# Mutations in a nanobody designed against N-acetylmuramoyl-L-alanine amidase

The target was N-acetylmuramoyl-L-alanine amidase from *Ornithobacterium rhinotracheale*.

Target sequence: MKKVLNVLGIALLLLGMSFSQYDKKIVVIDAGHGGNDHGVVVDSNAEKAISLAIAKKVQNLFKDSEVEIVLLRDEDKFVPLTDRVAKIQKLNPDYVISLHMDSAKDTNRNGSTIYTSKKGKKHEASQALAQKFKNTDYFKDAQLGNANFILLRQVDCPSVIVELGFLTNEADRANLSSENGQAAIAEAIASVIKS

Starting nanobody, numbered sequentially along the chain: QVQLQESGGGLVQAGGSLRLSCAASRSLDDFDQMNWYRQPPGMQRELVATILLGDITNYADSVKGRFTISRDRARNTVYLQMNSLKPEDTGVYYCNAWKKNPEDYASRSYWGQGTQVTVSS

The two are predicted to dock like this:
Amino acid sequence: MKKVLNVLGIALLLLGMSFSQYDKKIVVIDAGHGGNDHGVVVDSNAEKAISLAIAKKVQNLFKDSEVEIVLLRDEDKFVPLTDRVAKIQKLNPDYVISLHMDSAKDTNRNGSTIYTSKKGKKHEASQALAQKFKNTDYFKDAQLGNANFILLRQVDCPSVIVELGFLTNEADRANLSSENGQAAIAEAIASVIKS
Amino acid sequence: QVQLQESGGGLVQAGGSLRLSCAASRSLDDFDQMNWYRQPPGMQRELVATILLGDITNYADSVKGRFTISRDRARNTVYLQMNSLKPEDTGVYYCNAWKKNPEDYASRSYWGQGTQVTVSS
């Protein structure tokens, strides 16, 4: 009786110790631009400010979770693209989501695009990540694109650049600049991270 | 190489007007947007006005209705017409050309050396 209970108690302790050693998932959110790099600006709506607002909303949704959200910037400052890549490489996260907004001469252009790179070291995993966005209600109509942007080519982890919409489009701009629109985007990104 | 040269700054009385010019060394259509920034004394540089390729213009709230950004493509020149000037408009005004490079997605930003605007009360 005592010997069996002690063995069972030790086995349960070892199982509990295994669970407590589980590594935390790390996701990088890259708020594009910053500081003197405003990005696209329409009607006092700057890409740098909207991307940061959404990034902070995503981080706040995970503040008490097993997922660590790391922002490449958490304030209005300029971070060179090479420094963004260097920080990502040092951190070695599970993946990176970079947030941007688009512009076009034709103000009727609208909608989201999710970019991966065929030259990226984790191209297949990056494509799988992009597909998780398409599985959300918010991004179901997003275009999937291939582009060889520096961030996508040079990081060793799965990575996407999300063009959230066109600031030159009135409907997209109204959504991107509103509290409710930014919250909906952050919730959609959070659902990707949870899946 | 991209070179931007501002001109037209100076000393002006409150309520007066100035027109700033920014001459570019290449076509203005090579950029996604042209910007005017200003740096007030002891403060950070702030965006004042923007003109995009589609002729959409944007203004900081502090200058709306008083400032007008425009461009002359034939002369590769961007203007900032500043009317009803206030002492708080004092600062160094910078022309900026901005482009998102479609091949590497890097922002390319080009700056002039600035022109001083001083508005006396």
């Amino acid at each position: 009786m005592k010997k069996v209970l002690n063995v069972l108690g030790i086995a349960l302790l070892l199982l509990g110790m295994s669970f407590s050693q589980y590594d935390k998932k790390i996701v990088v959110i890259d708020a594009g631009h910053g500081g003197n790099d405003h990005g696209v600006v329409v009607d006092s709506n700057a890409e740098k400010a909207i991307s940061l607002a959404i990034a902070k909303k995503v981080q706040n949704l995970f503040k008490d979770s097993e997922v660590e959200i790391v922002l490449l910037r958490d304030e209005d400052k300029f971070v060179p693209l090479t420094d963004r890549v260097a920080k990502i490489q040092k951190l070695n996260p599970d993946y990176v989501i970079s947030l941007h907004m688009d512009s076009a001469k034709d103000t009727n252009r609208n909608g989201s695009t999710i970019y991966t790179s065929k030259k990226g070291k984790k191209h297949e995993a990056s494509q799988a990540l992009a597909q998780k966005f398409k599985n959300t209600d918010y991004f179901k109509d997003a275009q999937l694109g291939n582009a060889n942007f520096i961030l996508l080519r040079q990081v060793d982890c799965p990575s996407v650049i999300v063009e959230l919409g066109f600031l030159t489009n009135e409907a997209d701009r109204a959504n991107l600049s509103s509290e409710n629109g930014q919250a909906a985007i952050a919730e959609a990104i959070a659902s990707v991270i949870k899946s | 190489q991209v070179q931007l040269q501002e001109s037209g700054g100076g000393l002006v009385q409150a309520g007066g007007s100035l027109r700033l010019s920014c001459a570019a060394s290449r076509s203005l259509d090579d950029f996604d947007q042209m910007n005017w920034y200003r740096q007030p004394p002891g403060m950070q540089r702030e965006l004042v006005a923007t003109i995009l390729l589609g002729d959409i213009t944007n203004y900081a709230d502090s200058v709306k209705g008083r400032f007008t950004i425009s461009r002359d493509r034939a002369r590769n020149t961007v203007y900032l017409q500043m009317n009803s000037l206030k002492p708080e408009d004092t600062g160094v005004y910078y022309c900026n050309a901005w482009k998102k490079n479609p091949e590497d997605y890097a922002s390319r930003s080009y700056w002039g050396q600035g022109t001083q605007v001083t508005v006396s009360s």

All structures and binding effects described here were predicted computationally, and none was measured in a laboratory.

## Trial 1

S109H replaced a CDR3 serine that had no stable contact with the target. The mutation was predicted to improve binding and gave the new running best. His109 packed against target Asp37 and hydrogen-bonded to it, while binder Trp98 lost its own bond to that residue. The longer side chain probably spanned a gap that serine could not.

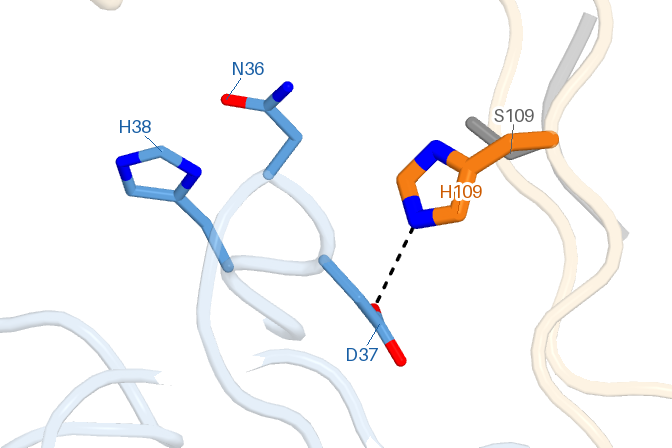
S109H near target Asn36, Asp37 and His38, with the old side chain in gray, the new one in orange and target residues in blue. Each close-up shows one of several predicted models, with close polar atoms joined by dashes; the text counts only contacts that most of the models share.

## Trial 2

T50I and Y105P changed CDR2 Thr50, which grazed target Val41, and CDR3 Tyr105, which lay against target His100, Phe149, Ile161 and Glu163 and hydrogen-bonded to Glu163. The pair was predicted to be strongly deleterious and was discarded. The variant could not be placed reliably on the target. Proline lacks tyrosine's aromatic ring and hydroxyl and may also have distorted the loop, although T50I could have contributed.

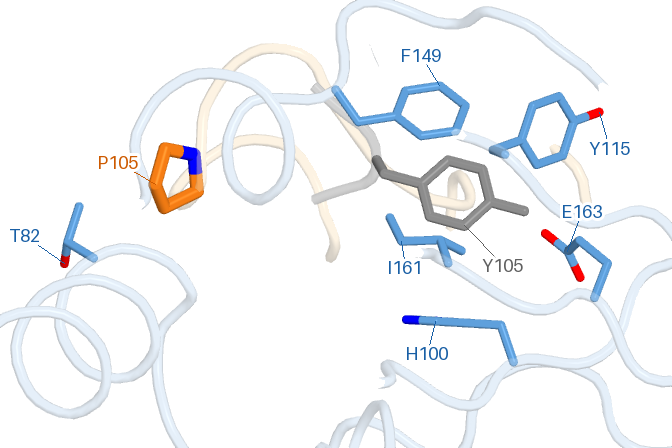
Y105P, overlaid on the earlier design's pose, near target His100, Phe149, Ile161 and Glu163.

## Trial 3

W98S and Y105N removed aromatic rings from CDR3: Trp98 had rested on target His33, Gly39 and Val40, and Tyr105 on the patch around target Phe149. The variant greatly underperformed the running best in silico and was dropped. No dependable binding mode emerged, plausibly because small polar residues could not replace the packing of the rings.

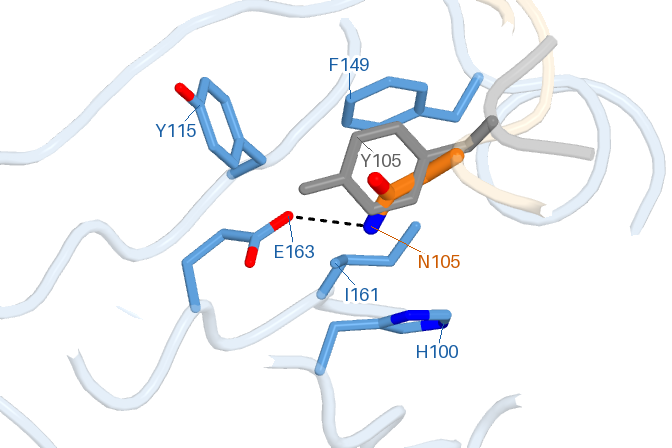
Y105N near target His100, Phe149, Ile161 and Glu163.

## Trial 4

K100R and P102R altered CDR3. Lys100 had formed salt bridges with target Glu47 and Glu163 and a hydrogen bond to the Met101 backbone, whereas Pro102 only brushed target Phe149. Together the mutations were expected to help greatly, and both were carried forward.

Arg100 kept the lysine's partners and added a hydrogen bond to target His33 and a salt bridge to target Asp102. Binder Arg102 also paired with that aspartate, while binder Trp111 lost its packing on target Asn36. Broad, positively charged guanidinium groups likely suited this acidic cluster, though neither mutation was tested alone.

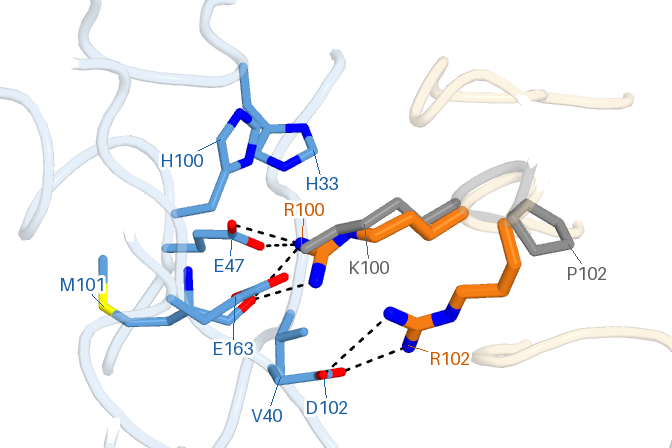
K100R and P102R with target His33, Glu47, Met101, Asp102 and Glu163.

## Trial 5

T50S and S107R replaced Thr50, in marginal contact with target Val41, and CDR3 Ser107, which hydrogen-bonded to target His33 and Asp37. Predicted to impair binding severely, they were not kept. Ser50 remained peripheral. Arg107 bonded to and packed on target His33 and formed a salt bridge with Glu47, but the Asp37 bond disappeared, as did binder Arg100's bond to His33. The added arginine may have competed with Arg100 for partners.

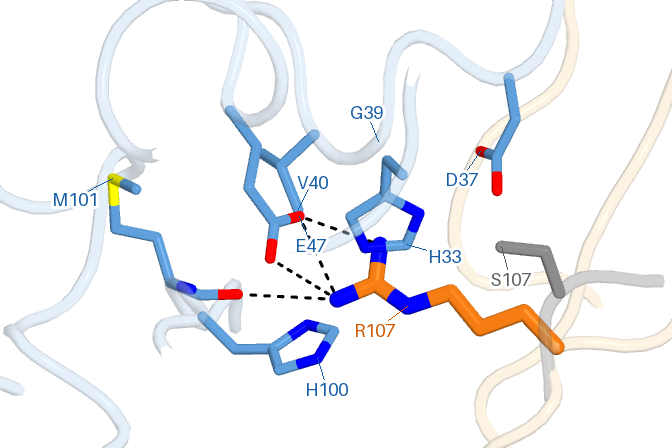
S107R among target His33, Asp37 and Glu47.

## Trial 6

L52P and Y105S changed CDR2 Leu52, which skimmed target Val40, Val41, Val42, Ser103 and Thr168, and the tyrosine bonded to target Glu163. The combination was expected to hurt considerably and was rejected.

Pro52 packed against target Val42 and Thr168, but Ser105 merely grazed target Ile150. Binder Asp104 lost its hold on Ile150, and binder Arg100 its bond to target His33. Gains elsewhere, including a salt bridge from binder Asp29 to target Lys105, apparently could not offset the CDR3 losses.

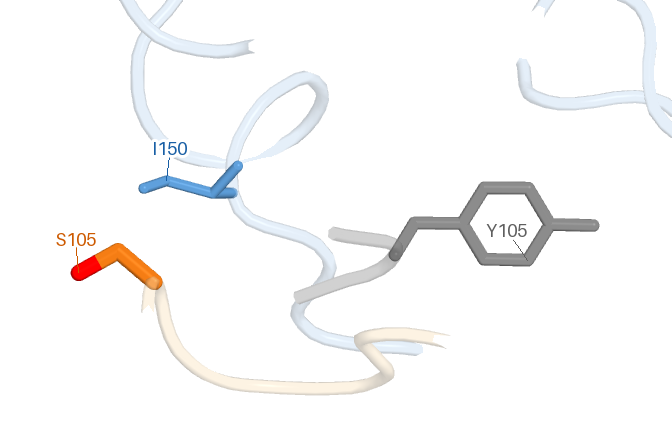
Y105S near target Ile150, with the old binder overlaid on the new pose.

## Trial 7

G54D and Y105I replaced CDR2 Gly54, which scarcely reached target Lys105, and the tyrosine lying against target Phe149 and Glu163. The pair was predicted to be highly deleterious, leaving the running best unchanged. No reliable complex was obtained. Hydrophobicity alone may be insufficient at position 105, although the aspartate's effect could not be separated.

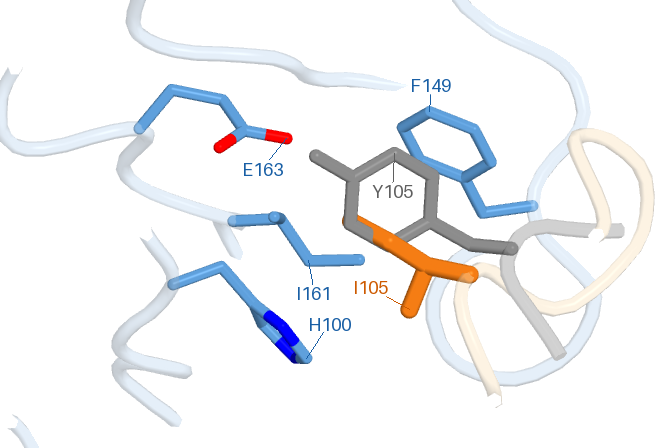
Y105I with target His100, Phe149, Ile161 and Glu163.

## Trial 8

N58L and D104V altered CDR2 Asn58, which leaned on target Val41, and CDR3 Asp104, which packed against target Ile150 and shared a backbone hydrogen bond with it. In silico, the variant underperformed by a wide margin and was set aside. Its placement was too uncertain for contacts to explain the result.

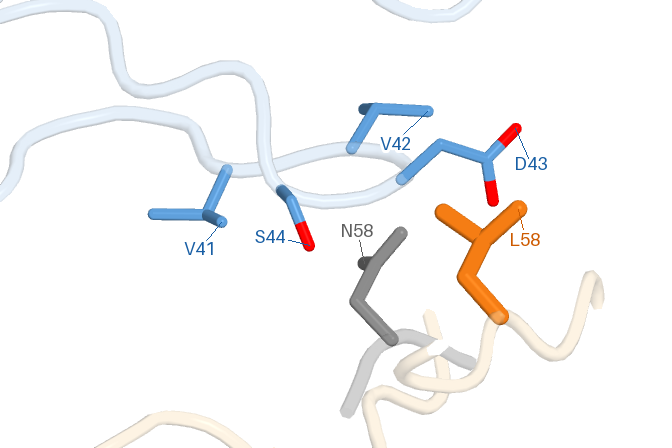
N58L beside target Val41, Val42, Asp43 and Ser44.

## Trial 9

L52V shortened the leucine that lightly touched target Val40 to Val42, Ser103 and Thr168. This was predicted to impair binding, so leucine stayed. Val52 settled against target Val42 and Thr168, binder Asp29 and Leu53 engaged target Lys105, and binder Ile56 reached target Val42. These added contacts did not account for the outcome.

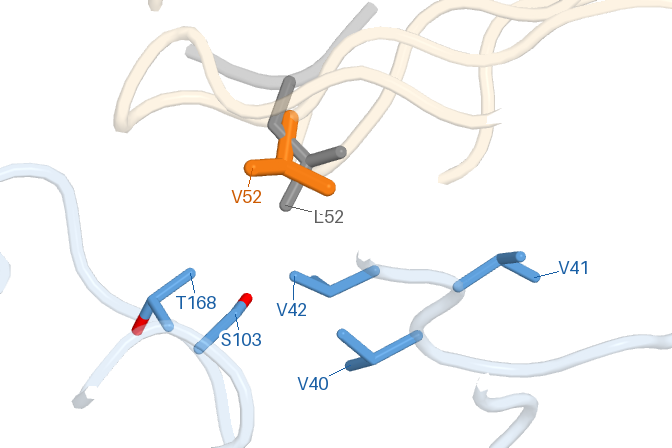
L52V with target Val40, Val41, Val42, Ser103 and Thr168.

## Trial 10

N58W and R100A replaced the asparagine resting on target Val41 and the arginine bridging target Glu47, Asp102 and Glu163. They were expected to hurt substantially and were discarded. The variant found no convincing position on the target. Loss of the salt bridges was a likely cause, though a bulky tryptophan may also have fitted poorly.

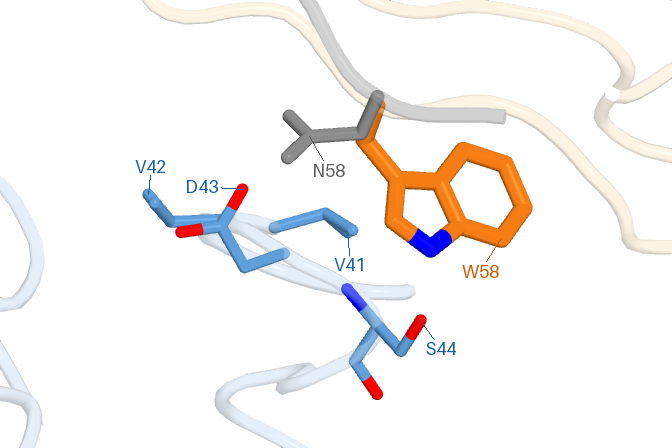
N58W beside target Val41, Val42, Asp43 and Ser44.

## Trial 11

S107P replaced the serine hydrogen-bonded to target His33 and Asp37. The mutation was predicted to be strongly deleterious and was not retained. Pro107 touched both residues but bonded to neither, while binder Leu53 gained packing on target Lys105. As with Arg107, the missing Asp37 bond may have mattered, and proline may also have strained the loop.

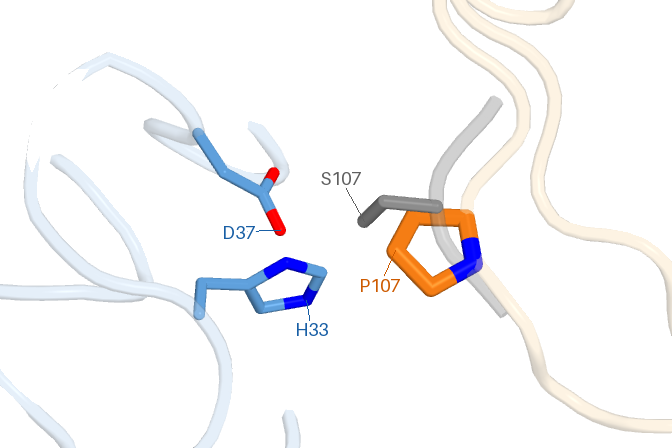
S107P with target His33 and Asp37.

## Trial 12

G54S and N58S changed Gly54, at the edge of target Lys105, and Asn58, which lay against target Val41. The variant outperformed the running best in silico and replaced it. Ser54 and neighboring Leu53 now packed against target Lys105. Ser58 contacted target Val42 and Asp43 and hydrogen-bonded to the Asp43 backbone. The serines probably let CDR2 sit more snugly, but their separate contributions were unknown.

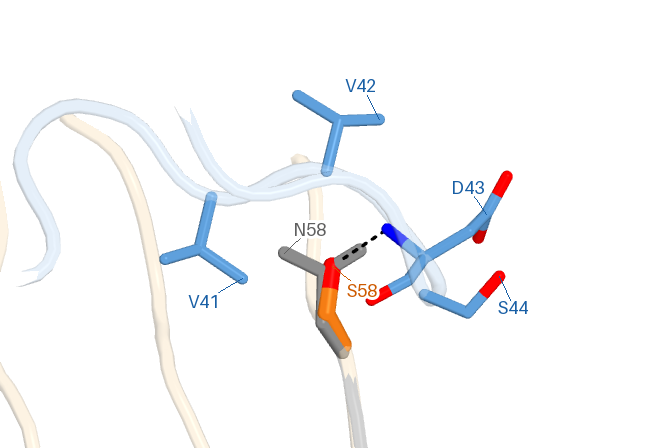
N58S beside target Val41, Val42, Asp43 and Ser44.

## Trial 13

W98T removed the indole covering target Gly39 and Val40. It was predicted to impair binding sharply, and tryptophan was retained. Thr98 made no lasting contact, and binder Arg100, Asp104 and Ser107 lost hydrogen bonds to target His33, Ile150 and Asp37, respectively. The large ring therefore seemed to support the surrounding loop as well as pack on the target.

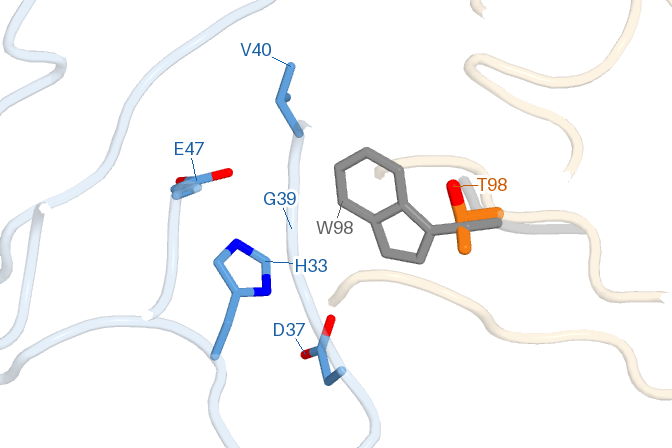
W98T near target His33, Asp37, Gly39 and Val40.

## Trial 14

E103Q neutralized a CDR3 glutamate that only brushed target Asn148 and Phe149. The mutation was predicted to be neutral and was not adopted. Gln103 made the same faint contacts, suggesting that the negative charge mattered little there.

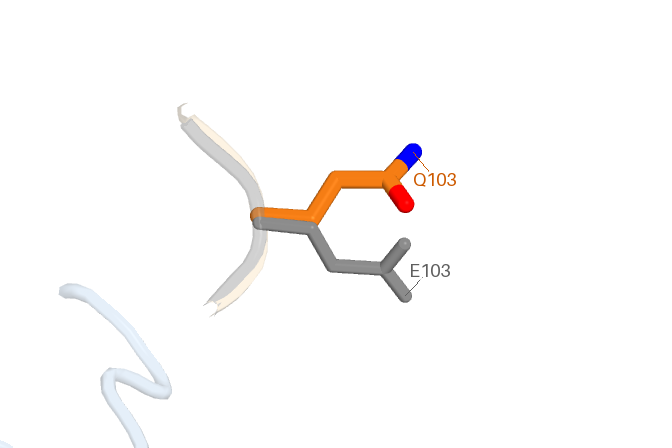
E103Q, with no target residue close enough to be drawn.

## Trial 15

S58R and Y105N replaced the serine bonded to the target Asp43 backbone and the tyrosine bonded to target Glu163. The variant underperformed heavily in silico and was dropped. Arg58 lay along target Val41 to Asp43 without the hydrogen bond and approached target Arg173. Asn105 kept only the packing on target Phe149. Charge repulsion and loss of the ring may both have contributed.

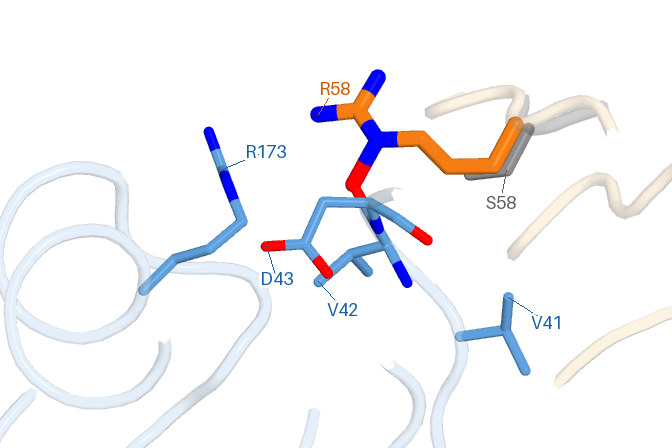
S58R with target Val41, Val42, Asp43 and Arg173.

## Trial 16

D104L and H109Y altered residues that packed against and hydrogen-bonded to target Ile150 and Asp37, respectively. The pair was expected to hurt and was not kept. Leu104 and Tyr109 preserved those contacts, but binder Ser107 lost its bond to target Asp37, so the cost may have been indirect.

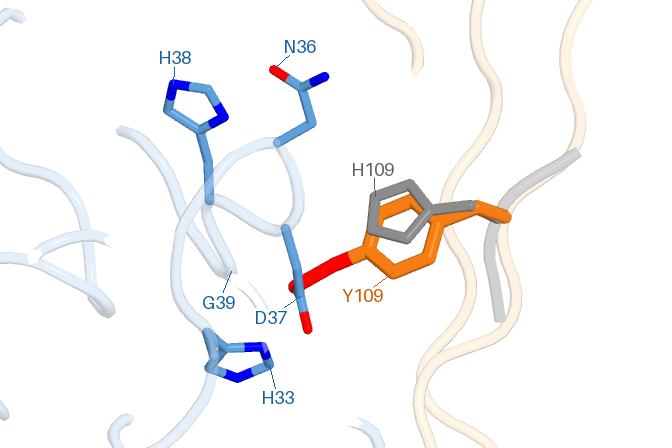
H109Y near target Asn36, Asp37 and His38.

## Trial 17

S54D and R102N changed the serine against target Lys105 and the arginine paired with target Asp102. They were predicted to be markedly deleterious and were rejected. Asp54 packed on target Lys105 and Thr107, while Asn102 hardly reached target Phe149. Target Asp102 lost its salt bridges to both binder positions 100 and 102, a plausible cause, though S54D may have shared in the effect.

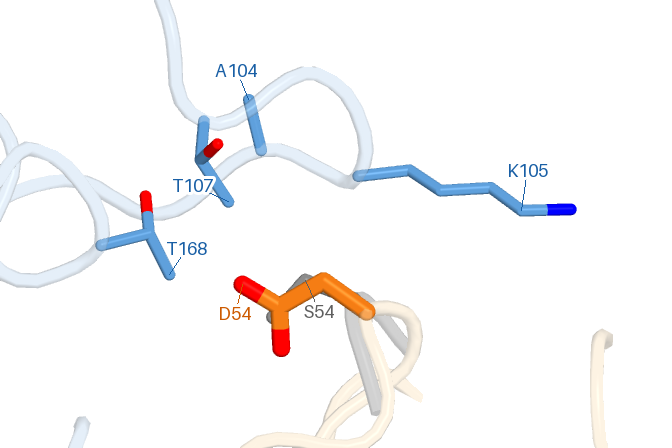
S54D near target Lys105 and Thr107.

## Final design

The best design came from trial 12 and carried G54S, N58S, K100R, P102R and S109H. It far outperformed the starting nanobody in silico, and its interface was modelled with confidence.

Final sequence: QVQLQESGGGLVQAGGSLRLSCAASRSLDDFDQMNWYRQPPGMQRELVATILLSDITSYADSVKGRFTISRDRARNTVYLQMNSLKPEDTGVYYCNAWKRNREDYASRHYWGQGTQVTVSS

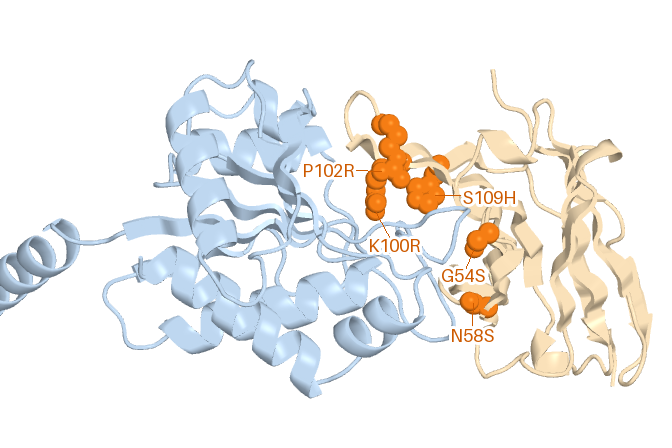
The final complex, with the target in pale blue, the binder in pale orange and side chains differing from the start as orange spheres.

## What the predictions favored

CDR3 carried much of the modelled interface. The predictions favored arginines at binder positions 100 and 102, facing the acidic cluster of target Glu47, Asp102 and Glu163. They also favored a large aromatic at 98 over target Gly39 and Val40, and a small hydrogen-bonding residue at 107 that joined binder His109 in engaging target Asp37. Tyrosine appeared preferred at 105, combining ring packing with a bond to target Glu163, although it was only ever replaced alongside another mutation.

In CDR2, the preferred residues were leucine at 52 and small polar serines at 54 and 58. Binder Gln33, Tyr37 and Leu47 also contacted the target loop around His38, but were never varied.

The predictions argued against shrinking binder Trp98 or Leu52 and against proline at 107. On the weaker evidence of paired mutations, they also disfavored replacing Tyr105, removing the positive charge at 100 or 102, and placing arginine at 107, aspartate at 54 or a bulky residue at 58.